# Nanobody substitutions at a helix and strand site on an ABM domain protein

A proline near the end of a helix, with a methionine beside it and a strand nearby, marked the binding site on this target, an ABM domain-containing protein from Pseudomonadota. Every structure and binding verdict here came from prediction, not measurement.

Target sequence: MIIRSAVLEGEVPEADRAHFDRQMRETVLPAIRRYPGIRDVKLRWAAEQEAGAPPVYVVFDLHFDSLEAMHQALASEIRQEVRQQLGTIMPLFQGRVYHLVMSQDA

Starting nanobody: EVQLVESGGGLVQPGRSLTLSCAASGFTVSTYIMGWYRQAPGKQRELVAAIFEGSTYYADSVKGRFTISRDNAKNSIYLQMNSLRPEDTALYYCAARYLGGRKRYWGQGTQVTVSS

Structure prediction before any mutation:
Amino acid sequence: MIIRSAVLEGEVPEADRAHFDRQMRETVLPAIRRYPGIRDVKLRWAAEQEAGAPPVYVVFDLHFDSLEAMHQALASEIRQEVRQQLGTIMPLFQGRVYHLVMSQDA
Amino acid sequence: EVQLVESGGGLVQPGRSLTLSCAASGFTVSTYIMGWYRQAPGKQRELVAAIFEGSTYYADSVKGRFTISRDNAKNSIYLQMNSLRPEDTALYYCAARYLGGRKRYWGQGTQVTVSS
């Protein structure tokens, strides 16, 4: 099992949080679920930040059977829709986005 | 070196229009989140409009009156401001941020004053 995590490290100004979170749940997440070959997607919201930990806001965990399945999904036309949906709200996000691609043991 | 140079500010009467320009150098505007911020005296700087990957964002206070656009050939962004109001009076800043990085680049600002 391959998990591709998109980590949003940072914050959203308080006035914009409700809109940002709603668009992630209601627009971006459903588009991600339409990636070809995707097994699951989990949206994990930061519940608590321990001292010394990075200020993670939210993480998307995309589950694929293999690196090949992941690359095929990311090369699909669905990728453009996902990026378009993100483009409407990422200006509100104050921070950075990076990806972790990890293999999960059974 | 990243530079952002705003222009087009001025004194205008309520109800009139103004176009702000931001010329960018040291990076390609199409690969960044580009935006216009404004700061009125005694207030926090606020995001007014942004453009990224062909999508746009507008603050509620300016929707329907302001339009952001991007000209990749001139490596510039613009803000068309229509139906200007006294509350639009502020120092307007062009800003750029790469999605994978934390650093935001700012121009020096251009003053817009809406007054009778």

Residues are numbered sequentially along each chain, not by an antibody scheme. Initially, binder Ile33, Leu47 and Ala50 surrounded target Pro91, while CDR2 lay along the helix and CDR3 met the strand. Each candidate was made from, and compared with, the best design so far, called the reference.

## Ala50Gly and Tyr57Arg

With Ala50Gly and Tyr57Arg in CDR2, predicted affinity was far lower. Ala50 had rested against target Pro91 and Tyr57 against target Leu92, but the candidate could not be placed reliably. Removing a methyl group and exchanging a ring for a charge may both have weakened nonpolar packing.

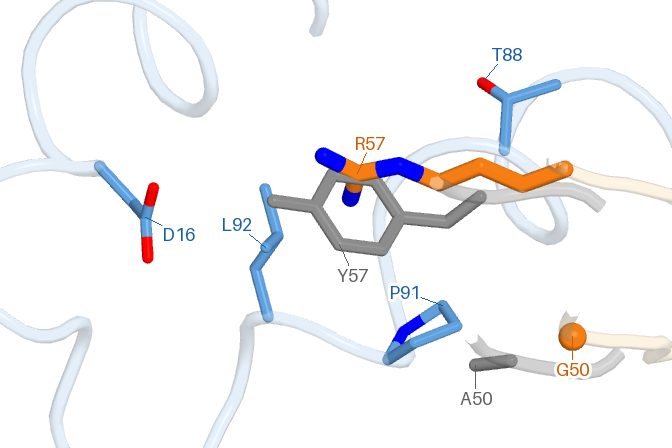
Tyr57Arg and Ala50Gly, with old side chains in gray, new in orange, and target residues including Thr88, Pro91 and Leu92 in blue. These views use one predicted model apiece and draw its polar contacts as dashes; the discussion ignores those that don't recur across predictions.

## Arg97Lys

Arg97Lys in CDR3 was disfavored by the calculation. Arginine had hydrogen-bonded to the backbone of target Met90, Phe93 and Gly95, whereas lysine gave no dependable binding geometry. The charge was unchanged, suggesting that this reference relied on the broader bonding reach of the guanidinium group.

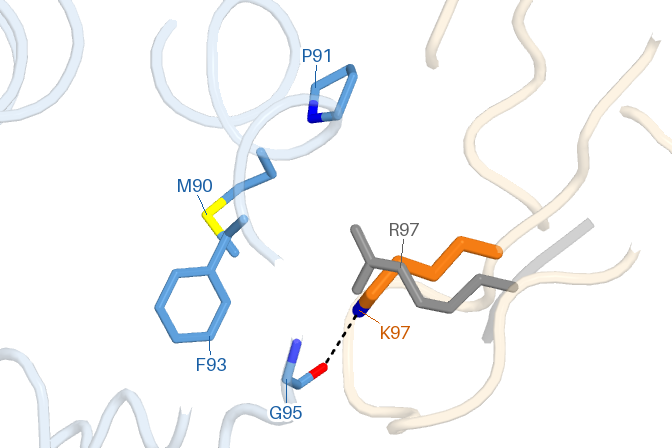
Arg97Lys beside target Met90, Pro91, Phe93 and Gly95.

## Tyr57Ser and Arg97Ala

The candidate carrying Tyr57Ser and Arg97Ala scored below the reference. Its placement was uncertain, but the shortened side chains probably could not replace tyrosine's contact with target Leu92 or arginine's bonds to the target backbone. Their separate effects were unresolved.

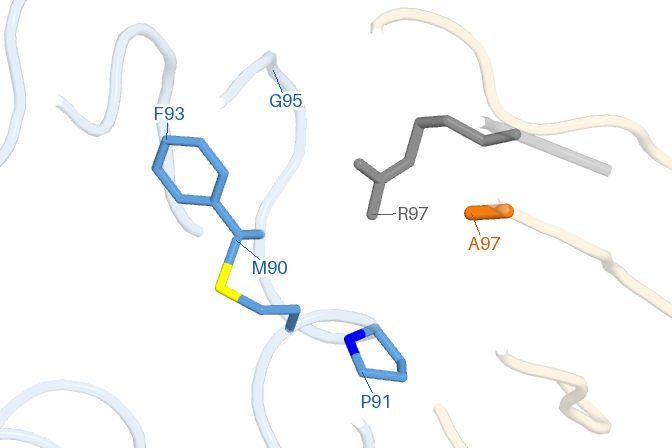
Arg97Ala with target Met90, Pro91, Phe93 and Gly95.

## Gly100Ser

Gly100Ser lowered predicted affinity. This CDR3 glycine had only grazed target Arg96 and Val97, and serine yielded no reliable complex. The contacts did not explain the loss, although the loop may have needed a conformation more accessible to glycine.

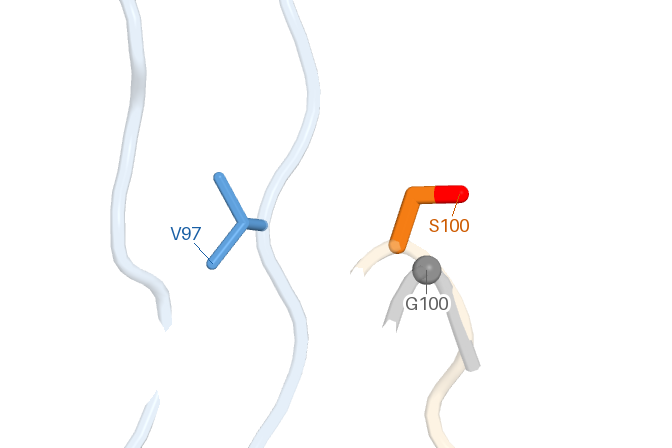
Gly100Ser near target Val97.

## Arg97Val

The calculation disfavored Arg97Val. No convincing pose emerged, and valine's short hydrocarbon side chain could supply none of the hydrogen bonds that arginine had made to target Met90, Phe93 and Gly95.

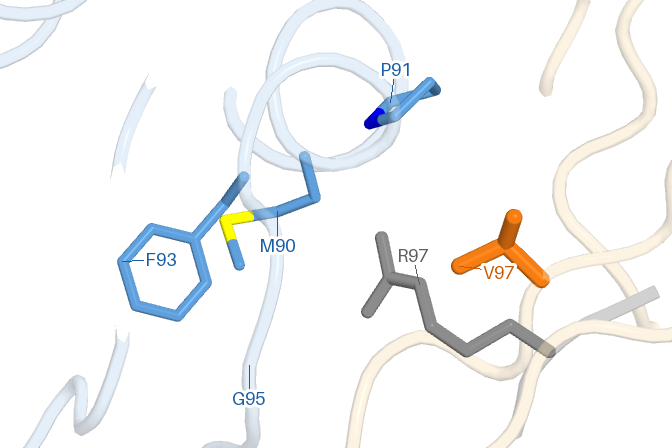
Arg97Val alongside target Met90, Pro91, Phe93 and Gly95.

## Phe52Tyr and Gly101Ala

Together, Phe52Tyr and Gly101Ala scored below the reference. Phe52 in CDR2 had made marginal contact with target Gly87, as had Gly101 in CDR3 with target Gly95 and Arg96. The new complex was poorly defined, and such light contacts could not show whether the added hydroxyl or methyl group was responsible.

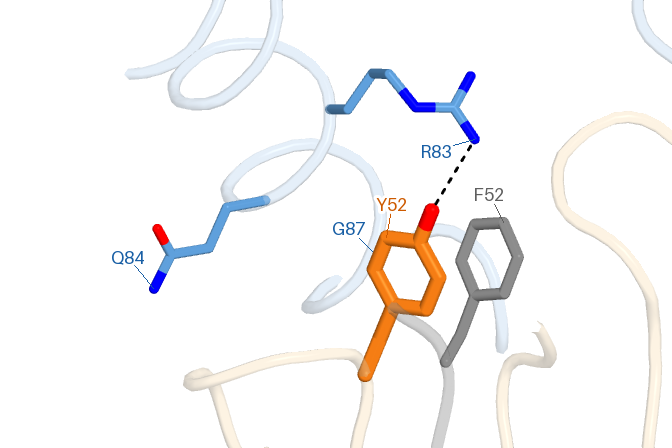
Phe52Tyr near target Arg83, Gln84 and Gly87.

## Leu99Ile

Predicted affinity was lower with Leu99Ile. The CDR3 leucine had lain against target Met90 and Val97 and shared a main-chain hydrogen bond with the latter; the candidate had no trustworthy pose. Isoleucine branches closer to the backbone, which may have fitted poorly in the loop as it then stood.

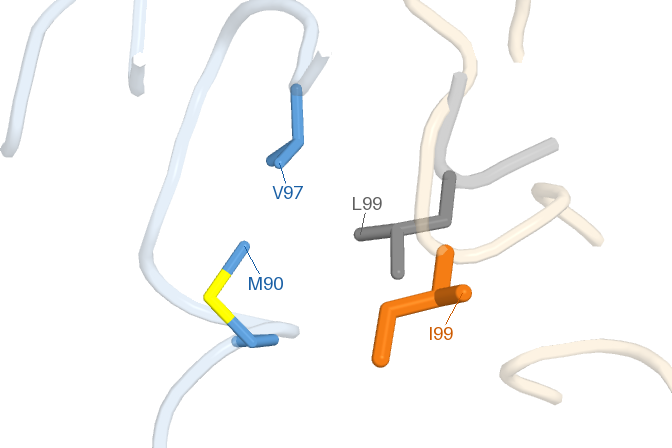
Leu99Ile with target Met90 and Val97.

## Arg97Trp

Arg97Trp scored below the reference. The binder was not confidently positioned, perhaps because a rigid indole with a single donor could not reproduce arginine's bonds to the backbone of target Met90, Phe93 and Gly95.

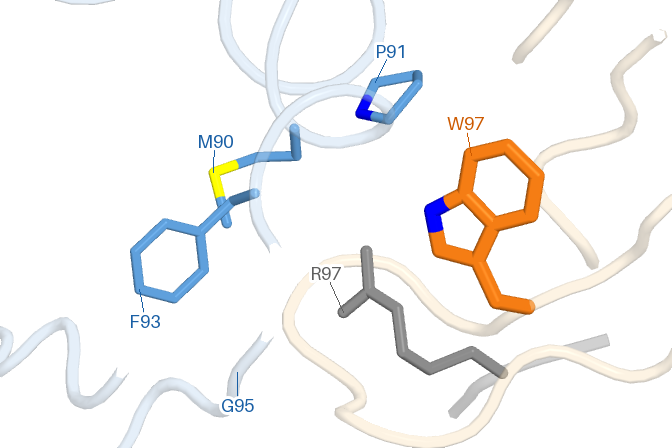
Arg97Trp beside target Met90, Pro91, Phe93 and Gly95.

## Ser55Gly

Ser55Gly in CDR2 raised predicted affinity, and this candidate replaced the starting design as the reference. Serine had hydrogen-bonded to the backbone of target Gln84 and pressed against target Gly87 and Thr88. Glycine only skimmed them, but binder Glu53 gained packing against target Arg83. Removing the side chain may have let the loop settle better along the helix, outweighing the lost bond.

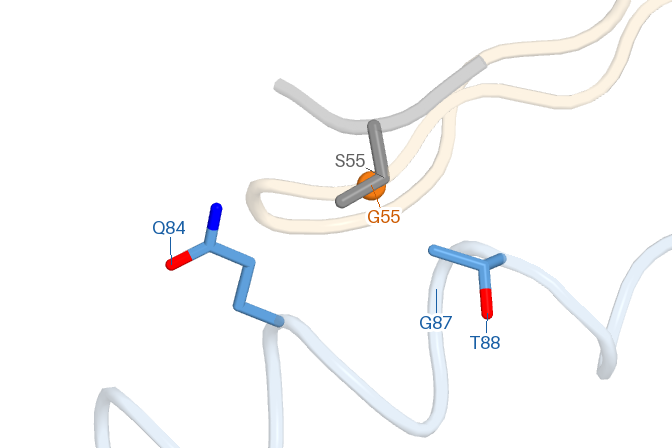
Ser55Gly near target Gln84, Gly87 and Thr88.

## Arg97Trp and Leu99Phe

Combining Arg97Trp with Leu99Phe gave lower predicted affinity. Position 97 traded hydrogen bonds to the backbone of target Pro91, Phe93 and Gly95 for packing against target Met90 and Pro91. Phe99 touched target Leu86 and Met90 but lacked leucine's packing and main-chain bond with target Val97.

Binder Gly100 now bonded to that valine, Tyr57 reached target Thr88, and Arg104 bonded to the backbone of target Pro91, while Arg102 lost its bond to the backbone of target Glu9. The new contacts apparently did not repay the losses.

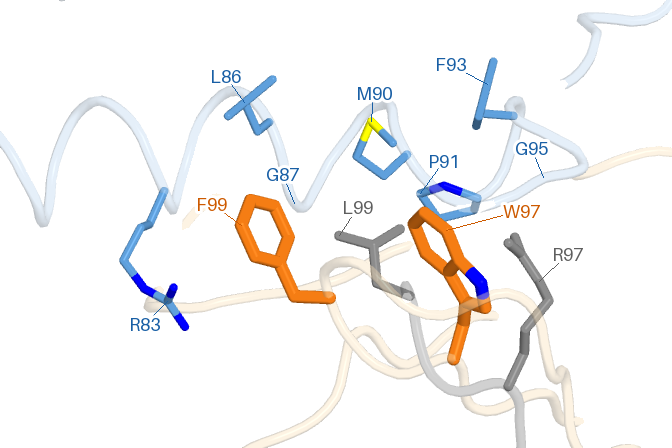
Arg97Trp and Leu99Phe among target residues including Leu86, Met90, Pro91, Phe93 and Gly95.

## Arg102Pro

Arg102Pro left predicted affinity about the same and was not kept. The CDR3 arginine had formed a salt bridge with target Glu9, bonded to its backbone and touched target Gly95. Proline made no persistent contact, and binder Arg97 also lost its bond to target Gly95. These interactions may have contributed little, or a stiffer loop may have offset their loss.

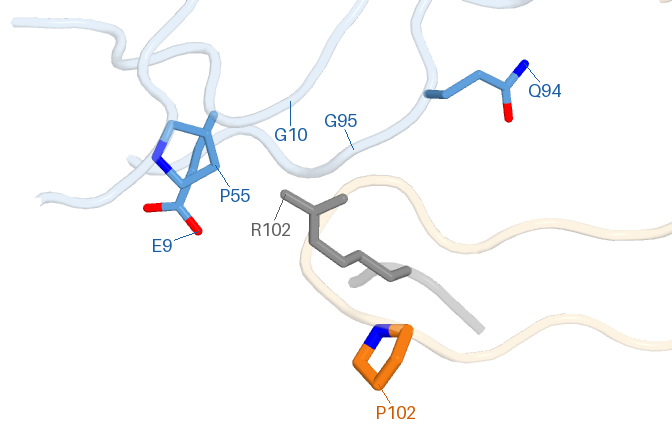
Arg102Pro with target residues including Glu9, Gln94 and Gly95.

## Glu53Tyr

Glu53Tyr in CDR2 was favored by the calculation and carried forward. Tyrosine preserved the packing against target Arg83 without glutamate's salt bridge. Elsewhere, binder Leu99 lost contact with target Met90, and binder Arg102 its bond to the backbone of target Glu9. An aromatic ring can lie against arginine at less desolvation cost than a carboxylate, which may explain the gain.

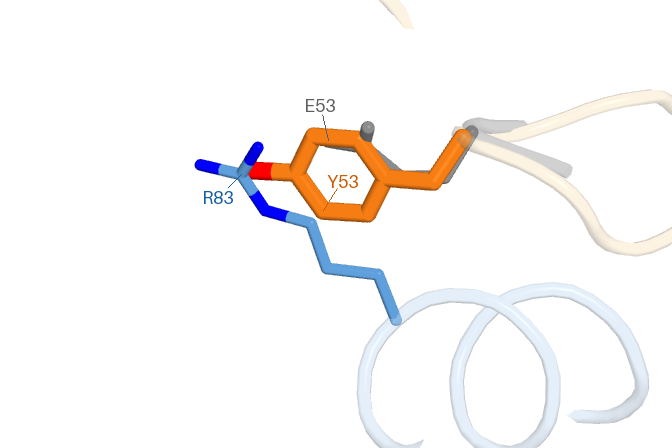
Glu53Tyr beside target Arg83.

## Gly55Leu

Gly55Leu scored far below the reference. Glycine had sat lightly against target Gln84, Gly87 and Thr88, and leucine produced no credible complex. Since even serine had been less favorable than glycine, crowding against the helix was a likely cause.

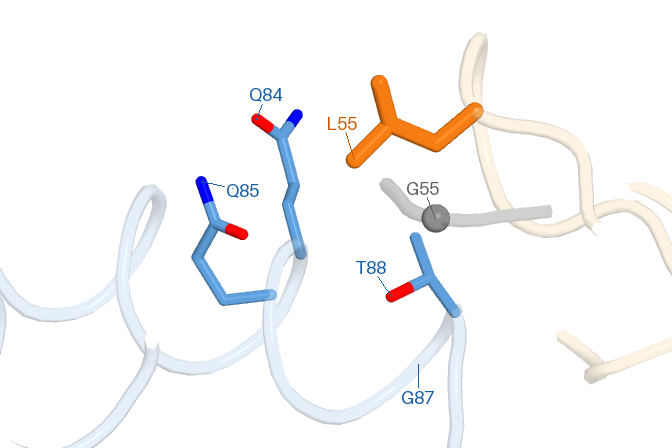
Gly55Leu near target Gln84, Gln85, Gly87 and Thr88.

## Tyr53Leu and Gly55Glu

Tyr53Leu with Gly55Glu was strongly disfavored by the calculation. The pair removed the ring from target Arg83 and put a charged side chain where glycine had skimmed the helix, leaving the pose uncertain. Crowding at position 55 was again plausible, though neither substitution was isolated.

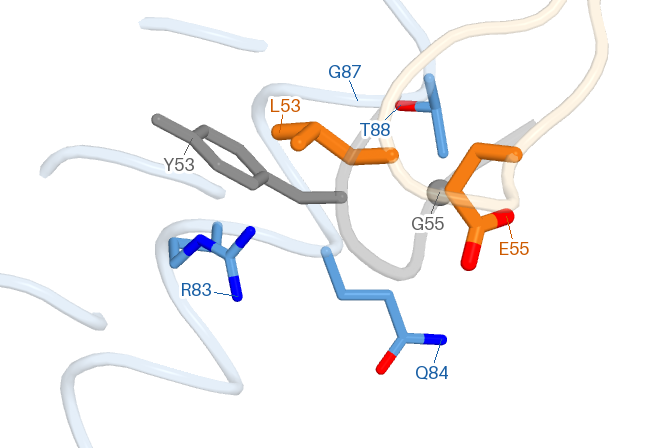
Gly55Glu and Tyr53Leu with target Arg83, Gln84, Gly87 and Thr88.

## Phe52Trp and Gly101Ser

Predicted affinity was higher with Phe52Trp and Gly101Ser, and both entered the reference. Phe52 had by then packed against target Gly87 and Met90; tryptophan covered target Leu86 and Gly87. Ser101, like glycine, only brushed target Gly95 and Arg96.

Binder Ile33 and Leu99 gained contact with target Met90, binder Arg104 hydrogen-bonded to target Gln94, and binder Arg102 no longer lay near the like charge of target Arg96. Fuller packing and less repulsion could both have helped, but neither substitution could be credited alone.

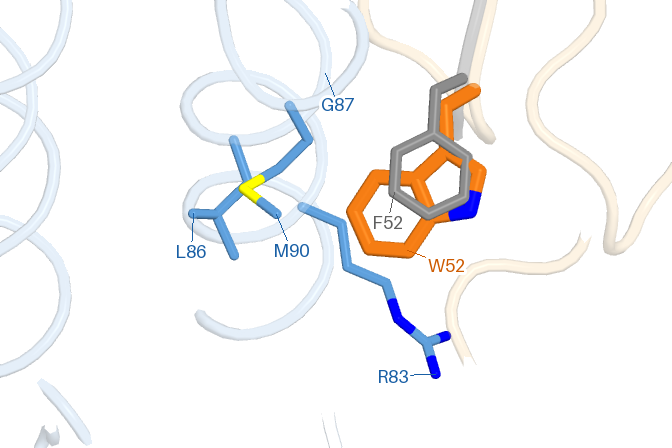
Phe52Trp alongside target Arg83, Leu86, Gly87 and Met90.

## Arg97Phe and Ser101Arg

Arg97Phe and Ser101Arg lowered predicted affinity sharply. No reliable arrangement was found. The phenyl ring could not donate arginine's hydrogen bonds to target Met90, Phe93 and Gly95, and the new charge at binder position 101 may have been repelled by target Arg96.

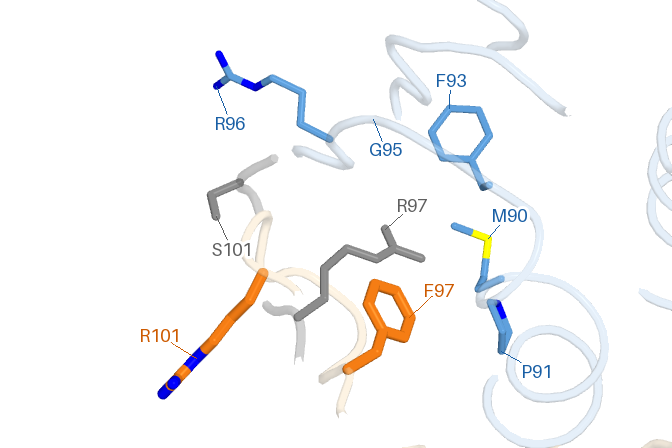
Arg97Phe and Ser101Arg with target Met90, Pro91, Phe93, Gly95 and Arg96.

## Arg97Lys and Leu99Ile

The candidate with Arg97Lys and Leu99Ile scored above the reference and replaced it. Of arginine's backbone bonds, lysine retained only the one to target Gly95. Isoleucine preserved the packing against target Met90 and Val97 and the main-chain bond to the latter. Binder Arg102 gained packing against target Arg96, while binder Arg104 lost its bond to target Gln94.

These contacts did not clearly explain the gain. Each substitution had been disfavored alone in the starting design, so either they complemented each other or the intervening substitutions changed what the loop could accommodate.

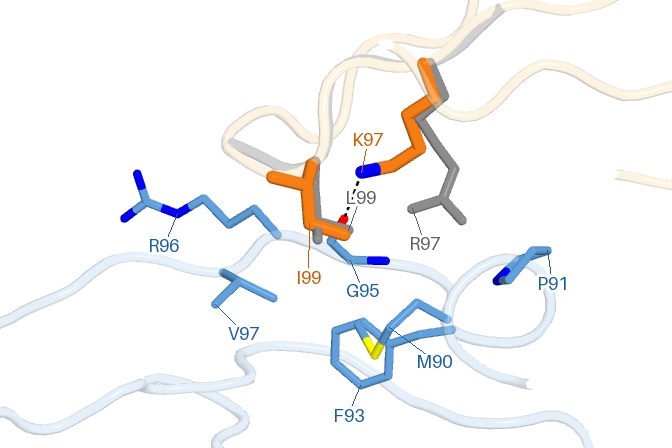
Leu99Ile and Arg97Lys among target residues including Met90, Phe93, Gly95 and Val97.

## The final design and the target's preferences

The best design carried Phe52Trp, Glu53Tyr, Ser55Gly, Arg97Lys, Leu99Ile and Gly101Ser. Its predicted affinity was far higher than that of the starting nanobody, and its interface was modelled with confidence.

Final sequence: EVQLVESGGGLVQPGRSLTLSCAASGFTVSTYIMGWYRQAPGKQRELVAAIWYGGTYYADSVKGRFTISRDNAKNSIYLQMNSLRPEDTALYYCAAKYIGSRKRYWGQGTQVTVSS

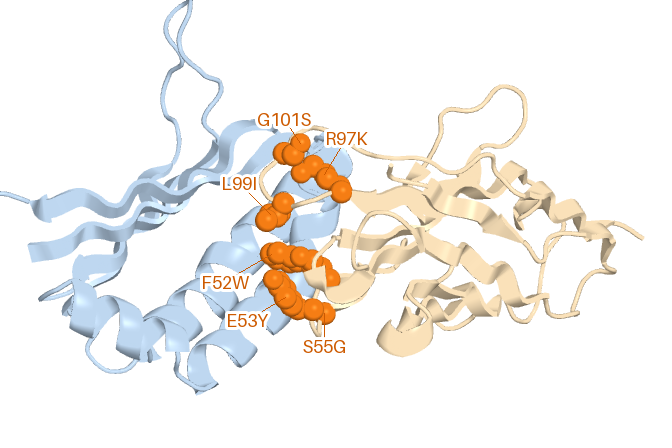
The final complex, with the target in pale blue, the binder in pale orange and side chains that differ from the start as orange spheres.

The predictions favored nonpolar and aromatic cover for the target helix. Binder Ile33, Leu47 and Ala50 enclosed target Pro91, Tyr57 met target Leu92, Trp52 spanned target Leu86, Gly87 and Met90, and Tyr53 lay against target Arg83. Glycine was preferred at binder position 55.

Toward the strand, they favored a long, positively charged donor at binder position 97, bonding to the target backbone at Gly95. Position 99 suited a branched aliphatic residue that touched target Met90 and Val97 and paired with the valine's main chain. The choice between arginine and lysine, or leucine and isoleucine, depended on the surrounding sequence, and the salt bridges to target Glu9 and Arg83 appeared dispensable.

The calculation disfavored bulk at binder position 55, small or aromatic residues at 97, and serine at 100. Replacing Tyr57, or introducing phenylalanine at 99 or arginine at 101, was also disfavored, although that evidence came only from paired substitutions.